The target is an inhibitor of cysteine peptidase from Arthrobacter, possibly just one domain of it: MPVHVITVKSGELFIIELPANPSTGYQWSVVDVPHALELVEEHFTPAITGTTAAGVPAAVGSGGIHTFNFMANGTGEVEIQFDLKRVWESEAIERRKFTVLVS

The starting binder is a nanobody of 122 residues: QVQLQESGGGLVQAGGSLRLSCAVSGSTSNIIFMDWYRQAPGKQRELVASLPSSGHTDYADSVKGRFTITRDNAKNTVYLQMNSLKPEDTAVYYCHAQTFRIRISSGAWDYWGQGTQVTVSS

Here is the predicted structure of the unmutated complex.
């Protein structure tokens, strides 16, 4: 499983954007925000506001982008994990990990 | 960059079956979902099937029980098995990849294949 590395300075914001379709009941959530980071804000934007290769008109049944805004408050190497699951289910259908190096 | 190439479309009689393939290449580690969409003449493009890496699939109501999306990771290929085809399934079928993005880099949110025509005769 590939590990994605994010390098930021303390006091900087960074954003992780994850595709989702909440109409299916599946939602992204952060599993334990490490103390060096603060989740400042999160929101969902429908796909009809897509920005690049999707210049085509909105598709029926499409989802959108779940945006997570973080502030880097401490220093060091920490890990963020995101789970895609239904709230009532214990098992995620998708998991993604990011290593954050805060200097 | 992700590149997607569909194949396997064609003409098929109602009640028949067809398997579409989508070859996936390039920088695939960002991919969260692989999808199939279709677009019939004069209609909006619609989601047919969506597959996260875990294999827990989602389908449009109109194709449930008839279509199956699968992945062969060794071949970097996604398939759409279409059974019990109806004239209403006639469309151009597109492979689609949805990726995550980290705001400190540029890149596309999603990627599309060129499409493959499926025609179902009555």
């Amino acid at each position: 499983m590939p590990v994605h590395v994010i390098t930021v300075k303390s006091g900087e914001l960074f954003i992780i954007e994850l595709p989702a379709n909440p109409s299916t009941g599946y939602q992204w959530s952060v599993v334990d925000v490490p103390h060096a980071l603060e989740l400042v804000e999160e929101h969902f934007t429908p796909a009809i506001t897509g920005t690049t290769a999707a210049g085509v008109p909105a598709a029926v049944g499409s989802g959108g982008i779940h945006t997570f805004n973080f502030m880097a408050n401490g220093t060091g190497e920490v890990e963020i994990q995101f789970d895609l699951k239904r709230v009532w289910e214990s098992e995620a259908i998708e998991r993604r990990k990011f290593t954050v190096l805060v200097s | 960059q992700v590149q997607l190439q569909e194949s396997g479309g064609g003409l098929v009689q109602a009640g028949g079956s067809l398997r579409l393939s989508c070859a996936v290449s390039g920088s695939t580690s960002n991919i969260i979902f692989m999808d199939w969409y279709r677009q019939a003449p004069g209609k909006q493009r619609e989601l047919v099937a969506s597959l996260p890496s875990s294999g827990h699939t989602d389908y449009a109501d109109s194709v449930k029980g008839r279509f199956t999306i699968t992945r062969d990771n060794a071949k970097n290929t996604v398939y759409l098995q279409m059974n019990s085809l109806k004239p209403e399934d006639t469309a151009v079928y597109y492979c689609h990849a949805q990726t995550f993005r980290i705001r400190i880099s540029s890149g596309a949110w999603d990627y599309w294949g060129q499409g493959t025509q499926v025609t179902v005769s009555s």

Residues are numbered sequentially along each chain, not by an antibody scheme. The nanobody's CDR3 loop runs beside the target strand bearing Ile15 and Glu17, pairing backbone to backbone. CDR1 lies against the target's Pro19, Trp28 and Arg96, CDR2 reaches its Tyr26, Ile93 and Glu94, and the framework meets its loop around Val60.

Every structure and outcome here is a computed estimate, presumably reasonable but never measured. Each mutant is compared with the parent, meaning the best design so far, and all swaps are in the binder.

## Positions 109 and 110

Which binds more strongly, the parent or a mutant with lysine in place of Trp109 and isoleucine in place of Asp110?

The parent, by prediction. Trp109 rests against the target's Glu17 and Ile65, while Asp110 only grazes its Ala53 and Ala54. Lysine might complement Glu17, but it lacks the broad ring. The mutant cannot be placed reliably on the target, and either swap could be responsible.

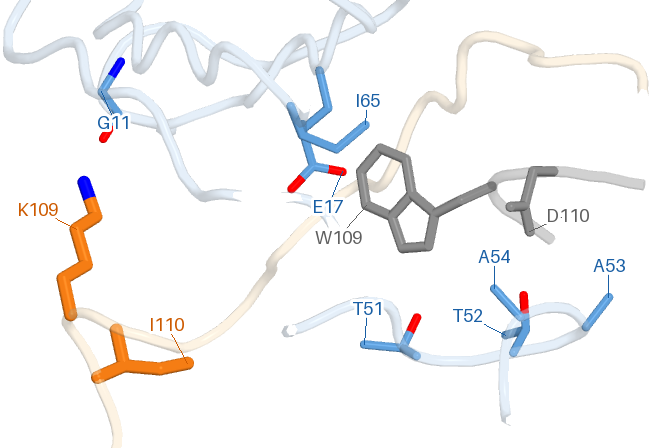
Lysine in place of Trp109 and isoleucine in place of Asp110, overlaid on the parent's pose near target Glu17, Ala53, Ala54 and Ile65, with old side chains gray, new ones orange and target residues blue. Each close-up shows one of several predicted models, with close polar atoms joined by dashes; only those that persist from model to model count as bonds in the text.

## Positions 53 and 102

Do asparagine in place of Ser53 and proline in place of Ile102 make a better binder?

No, the prediction is a far worse one, with no dependable pose. Ser53 hydrogen-bonds to the target's Glu94, and Ile102 nestles against its Ile6 and Phe98. Proline could both reduce that hydrophobic contact and distort the paired CDR3 backbone, though asparagine may contribute too.

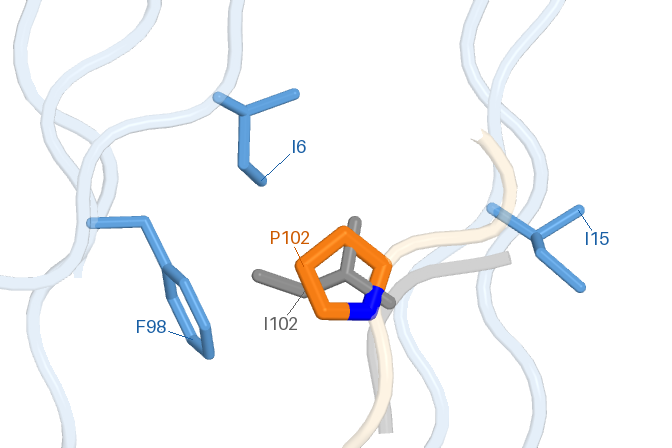
Proline in place of Ile102, with target Ile6, Ile15 and Phe98.

## Positions 32 and 99

Is a mutant with phenylalanine in place of Ile32 and serine in place of Thr99 an improvement?

No, it is a predicted regression, and its position is uncertain. Ile32 fits against the target's Pro19, Trp28 and Arg96, whereas Thr99 just brushes Pro19. A rigid ring may fit that space poorly, but the swaps are not separated.

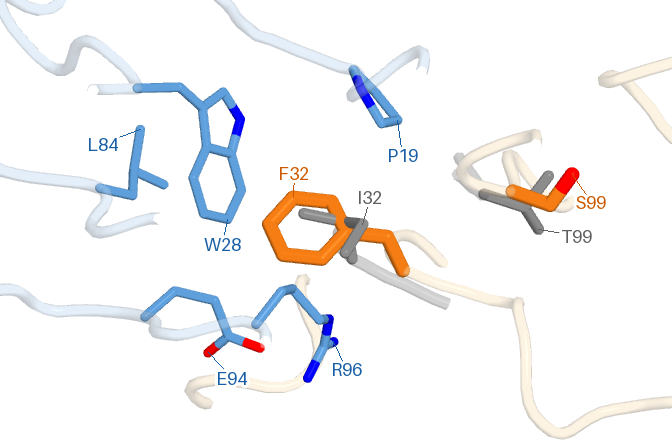
Phenylalanine in place of Ile32 and serine in place of Thr99, with target Pro19, Trp28 and Arg96.

## Positions 99 and 100

With phenylalanine in place of Thr99 and glutamate in place of Phe100, is binding stronger or weaker?

Weaker, as modelled, and no clear pose emerges. Phe100 covers the target's His4, Leu18 and Phe98, a largely nonpolar patch where a carboxylate would probably be costly to bury. Added bulk at the barely engaged position 99 could also interfere.

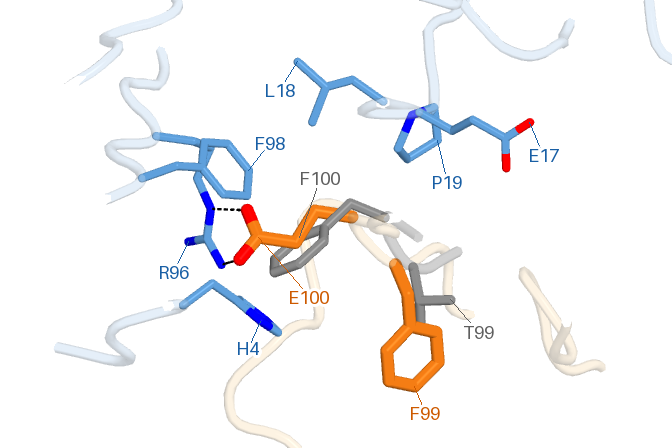
Phenylalanine in place of Thr99 and glutamate in place of Phe100, with target His4, Leu18, Pro19 and Phe98.

## Position 32

What does leucine in place of Ile32 do to affinity?

It reduces predicted affinity and leaves the pose in doubt. Leucine matches isoleucine in size and is similarly hydrophobic, but branches farther from the backbone. That suggests shape matters against the target's Pro19, Trp28 and Arg96.

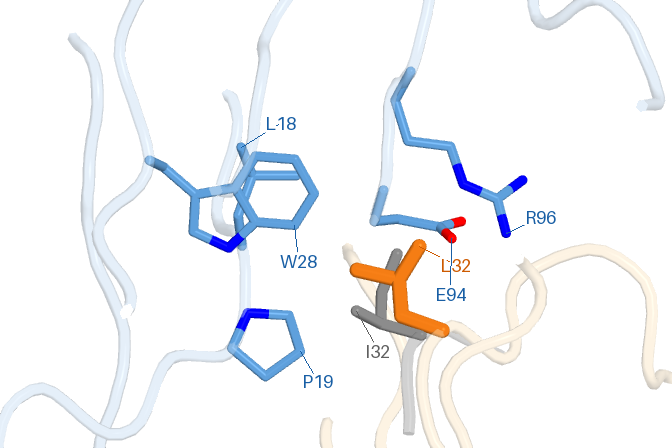
Leucine in place of Ile32, with target Pro19, Trp28 and Arg96.

## Positions 52 and 109

How does a mutant with leucine in place of Pro52 and asparagine in place of Trp109 rank against the parent?

It is predicted to bind more strongly, and becomes the parent. Pro52 hardly reaches the target's Ile93, but leucine meets Leu84, Ile93 and Glu94, plausibly filling a hydrophobic gap. Asn109 keeps contact with target Ile65 and adds a hydrogen bond to Glu17. Either swap may supply the gain.

Nearby, the binder's Ser54 takes over from Ser53 in hydrogen-bonding to target Glu94 and stops leaning on Ile93, while the binder's Phe33 leaves target Leu84.

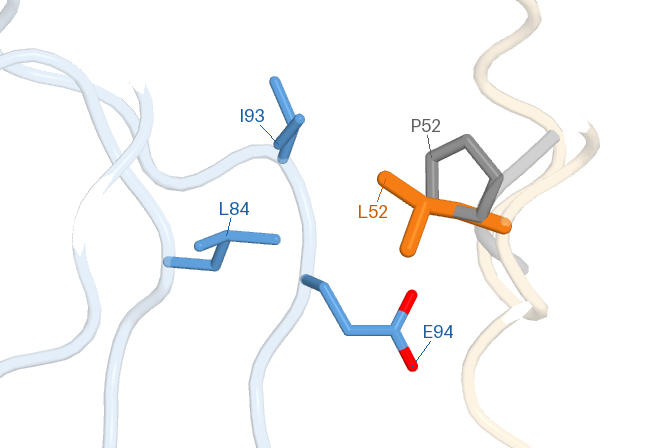
Leucine in place of Pro52, with target Leu84, Ile93 and Glu94.

## Positions 58 and 100

Do tyrosine in place of Asp58 and glutamine in place of Phe100 make the binder better?

No, far worse by prediction, with no trustworthy placement. Asp58 has no lasting target contact, while Phe100 now lies against the target's His4, Leu18, Arg96 and Phe98. Glutamine is uncharged but still polar, so losing the ring is a plausible cause, though tyrosine is not cleared.

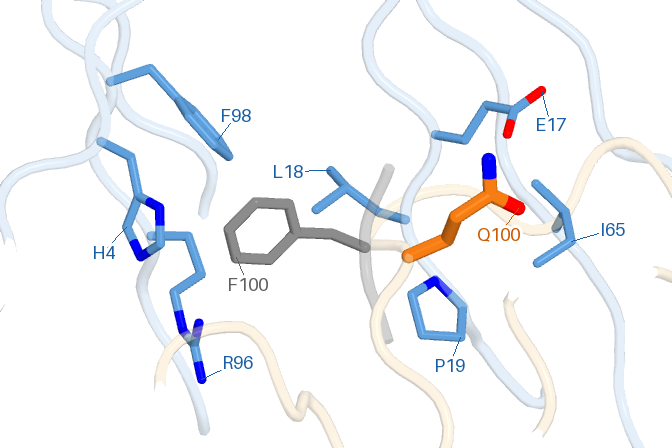
Glutamine in place of Phe100, overlaid on the parent's pose near target His4, Leu18, Arg96 and Phe98.

## Positions 32 and 33

Do valine in place of Ile32 and proline in place of Phe33 improve binding?

No, they bring a large predicted regression and an unresolved pose. Both original residues touch the target's Pro19, with Ile32 also reaching Arg96 and Phe33 reaching Ala20. The smaller replacements probably cover less surface, and proline may bend CDR1.

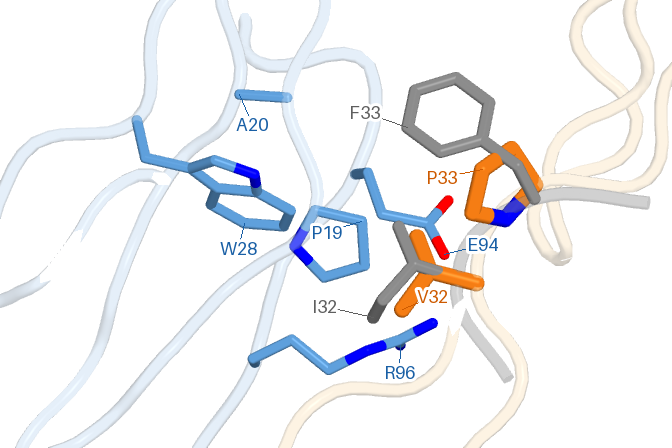
Valine in place of Ile32 and proline in place of Phe33, with target Pro19, Ala20 and Arg96.

## Back to 32 and 99

Would tryptophan in place of Ile32 and leucine in place of Thr99 give a stronger or weaker binder?

A much weaker one is predicted, without a reliable pose. Tryptophan may be too bulky for isoleucine's spot beside the target's Pro19 and Arg96. Thr99 only skims target Glu17 and Pro19, and leucine's share in the loss is unknown.

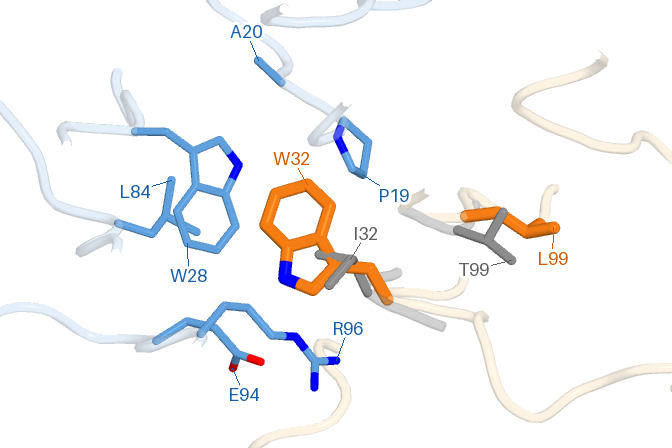
Tryptophan in place of Ile32 and leucine in place of Thr99, with target Pro19, Trp28 and Arg96.

## Position 31

How does glutamate in place of Ile31 affect affinity?

Predicted affinity falls sharply, and the mutant finds no convincing position. Ile31 hydrogen-bonds to the target's Arg96 through its backbone, which glutamate could also do, so the contacts do not explain this. Perhaps isoleucine supports the loop's shape, or target Glu94 repels the new charge.

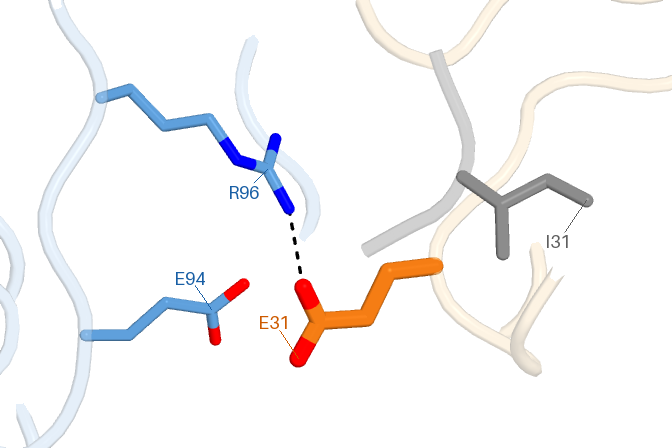
Glutamate in place of Ile31, with target Glu94 and Arg96.

## Positions 98 and 104

Which binds more strongly, the parent or a mutant with arginine in place of both Gln98 and Ile104?

The mutant appears stronger in the prediction and is carried forward. Arg98 keeps glutamine's contact with the target's Pro19 and adds a hydrogen bond to Asn21. Ile104 barely reaches target Ile6 and Thr7, whereas Arg104 lies along Val8 and Phe14 and forms a salt bridge with Glu12. The binder's Arg101 loses some close contact with target Glu17. Longer reach to polar partners may help at either position.

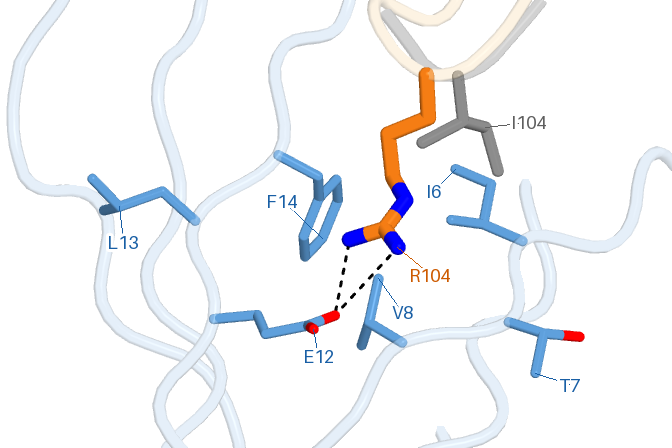
Arginine in place of Ile104, with target Val8, Glu12 and Phe14.

## Position 103

Does serine in place of Arg103 make a better binder?

Yes, by prediction, and this mutant becomes the parent. Arginine's salt bridge to the target's Glu17 goes, but serine keeps the backbone pairing with Ile15, adds a hydrogen bond to that residue's backbone and touches Phe14. The binder's Arg101 settles back against Glu17, although Arg104 leaves target Val8 and Phe14. A small hydroxyl securing the strand seems worth more than a second arginine sharing one glutamate.

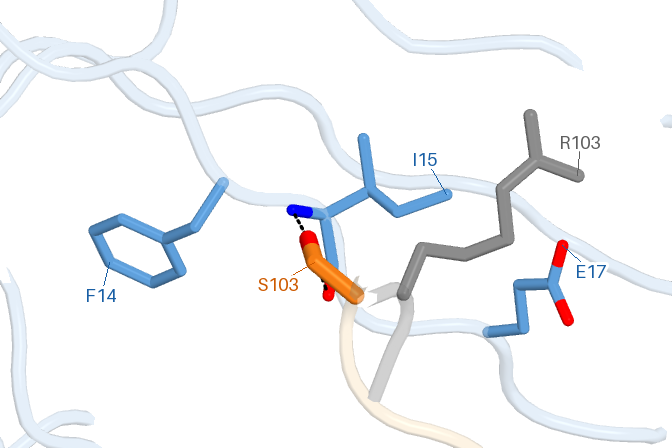
Serine in place of Arg103, with target Phe14, Ile15 and Glu17.

## Positions 32 and 56

Is phenylalanine in place of both Ile32 and His56 an improvement?

No, it is a large computed regression, with no secure pose. Ile32 again sits against the target's Pro19, Trp28 and Arg96, and His56 against its Tyr26 and Ile93. Either fit could be upset, and this mutant cannot tell them apart.

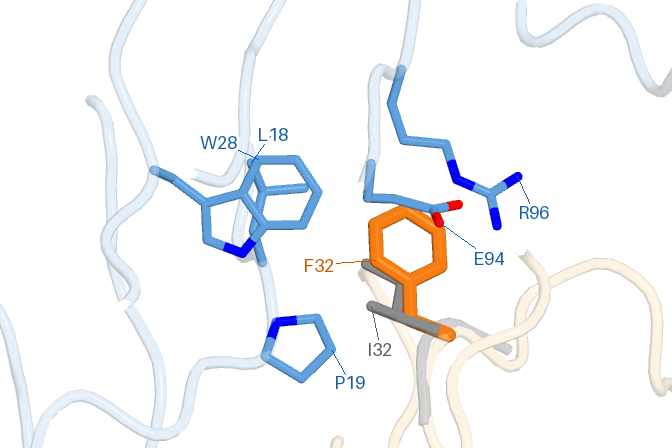
Phenylalanine in place of Ile32, with target Pro19, Trp28 and Arg96.

## Positions 54 and 56

With glycine in place of Ser54 and asparagine in place of His56, is binding stronger or weaker?

Much weaker, as modelled. Ser54 hydrogen-bonds to the target's Glu94 and the backbone of Ile93, while His56 rests on Tyr26 and Ile93. Neither replacement keeps a steady contact, and the binder shifts. Removing the hydroxyl and the ring together probably loosens CDR2.

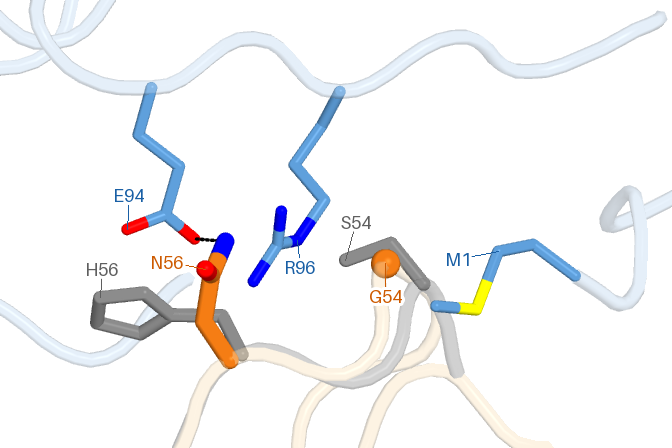
Glycine in place of Ser54 and asparagine in place of His56, with the old binder overlaid on the new pose near target Met1, Glu94 and Arg96.

## Positions 100 and 101

What do leucine in place of Phe100 and methionine in place of Arg101 do to affinity?

They greatly reduce predicted affinity and leave the placement uncertain. Leucine offers the target's His4, Leu18 and Phe98 less surface than a ring does, and methionine cannot reproduce arginine's salt bridge to target Glu17. Either loss could matter.

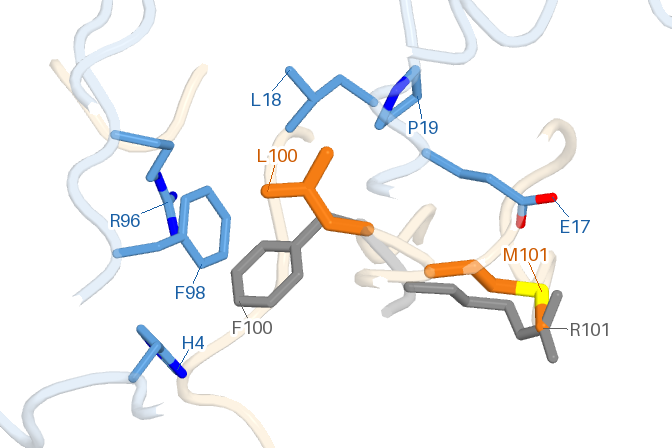
Leucine in place of Phe100 and methionine in place of Arg101, overlaid on the parent's pose near target His4, Glu17, Leu18 and Phe98.

## Positions 33 and 52

How does a mutant with leucine in place of Phe33 and aspartate in place of Leu52 rank against the parent?

The parent is predicted to bind far more strongly, and the mutant has no firm pose. Aspartate puts a negative charge beside the target's hydrophobic Leu84 and Ile93 and its acidic Glu94, probably a poor match. Leu33 may also cover target Pro19 and Ala20 less well than phenylalanine.

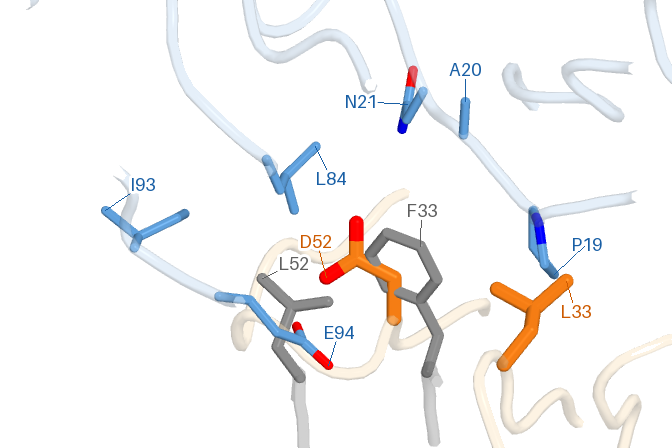
Leucine in place of Phe33 and aspartate in place of Leu52, with target Pro19, Ala20, Leu84, Ile93 and Glu94.

## Position 56

Does phenylalanine in place of His56, by itself, make a better binder?

No, a far worse one is predicted, with its pose undetermined. A ring alone evidently does not suffice against the target's Tyr26 and Ile93. Histidine's particular shape or its nitrogens may matter, as it hydrogen-bonds to Tyr26 in the starting design.

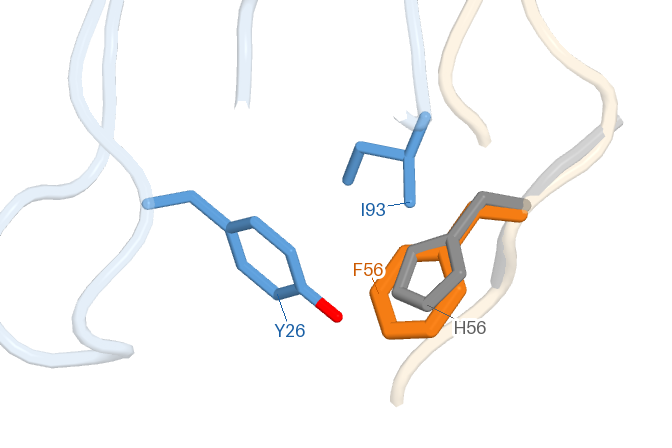
Phenylalanine in place of His56, overlaid on the parent's pose near target Tyr26 and Ile93.

## Positions 29 and 53

Do isoleucine in place of Ser29 and aspartate in place of Ser53 improve binding?

Yes, a predicted improvement, and both are kept. Ile29 gives up a backbone hydrogen bond to the target's Arg96 but extends its contact from Pro2 to include His4. At 53, a hydrogen bond to Arg96 becomes a salt bridge, despite the like charge of target Glu94 close by. The gain could come from either swap.

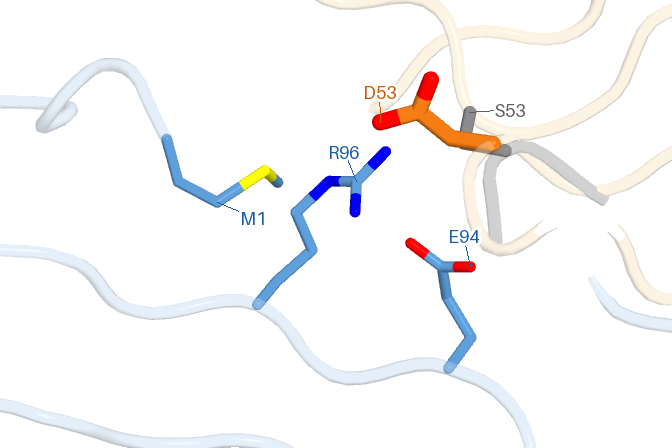
Aspartate in place of Ser53, with target Glu94 and Arg96.

## Positions 56 and 103

Would asparagine in place of His56 and arginine in place of Ser103 give a stronger or weaker binder?

A much weaker one, by prediction. Asn56 still touches the target's Ile93 but loses Tyr26. Arg103 regains its salt bridge to target Glu17, but serine's extra hydrogen bond to Ile15 disappears, as does some contact between the binder's Arg101 and Glu17. Arginine fared worse than serine earlier, so both swaps plausibly hurt.

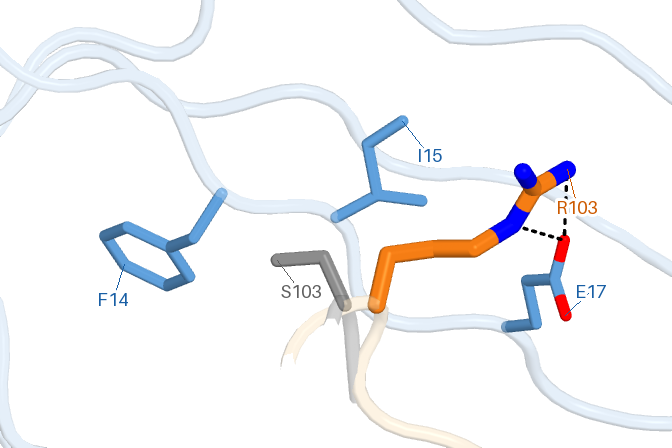
Arginine in place of Ser103, with target Phe14, Ile15 and Glu17.

## The resulting design

The best design carries Ile29, Leu52, Asp53, Arg98, Ser103, Arg104 and Asn109, and is predicted to bind far better than the start, with a confidently modelled interface. Its sequence is: QVQLQESGGGLVQAGGSLRLSCAVSGSTINIIFMDWYRQAPGKQRELVASLLDSGHTDYADSVKGRFTITRDNAKNTVYLQMNSLKPEDTAVYYCHARTFRISRSSGANDYWGQGTQVTVSS

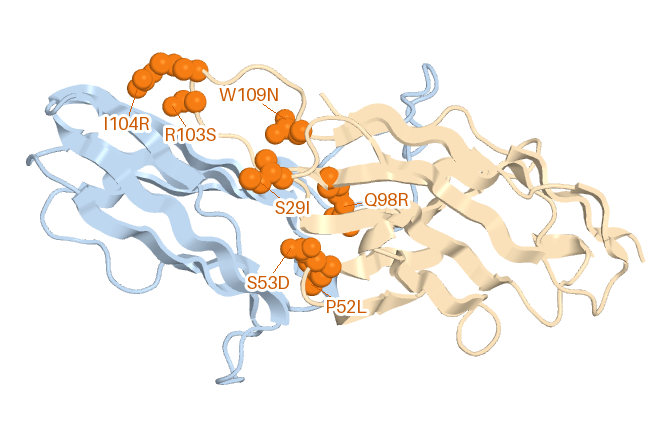
The whole final complex, with the target pale blue, the binder pale orange and side chains that differ from the start as orange spheres.

What does this target want from a binder? The predictions favor a CDR3 paired with the target strand at Ile15 and Glu17, with a small hydroxyl at binder position 103 and arginines at 101 and 104 facing target Glu17 and Glu12. They favor hydrophobic Phe100 and Ile102 around target Phe98, Ile32 and Phe33 over target Pro19, and Leu52 against target Leu84 and Ile93. In CDR2, they favor Ser54 for target Glu94, Asp53 for target Arg96 and His56 beside target Tyr26, while the untested framework holds the target's Val60 loop.

The clearest single-swap evidence supports Ile31, Ile32, His56 and Ser103; the other preferences rest on paired swaps. The predictions discourage polar or charged residues on the hydrophobic patches, proline at 33 or 102, glutamate at 31, and even similar-looking replacements for Ile32 and His56.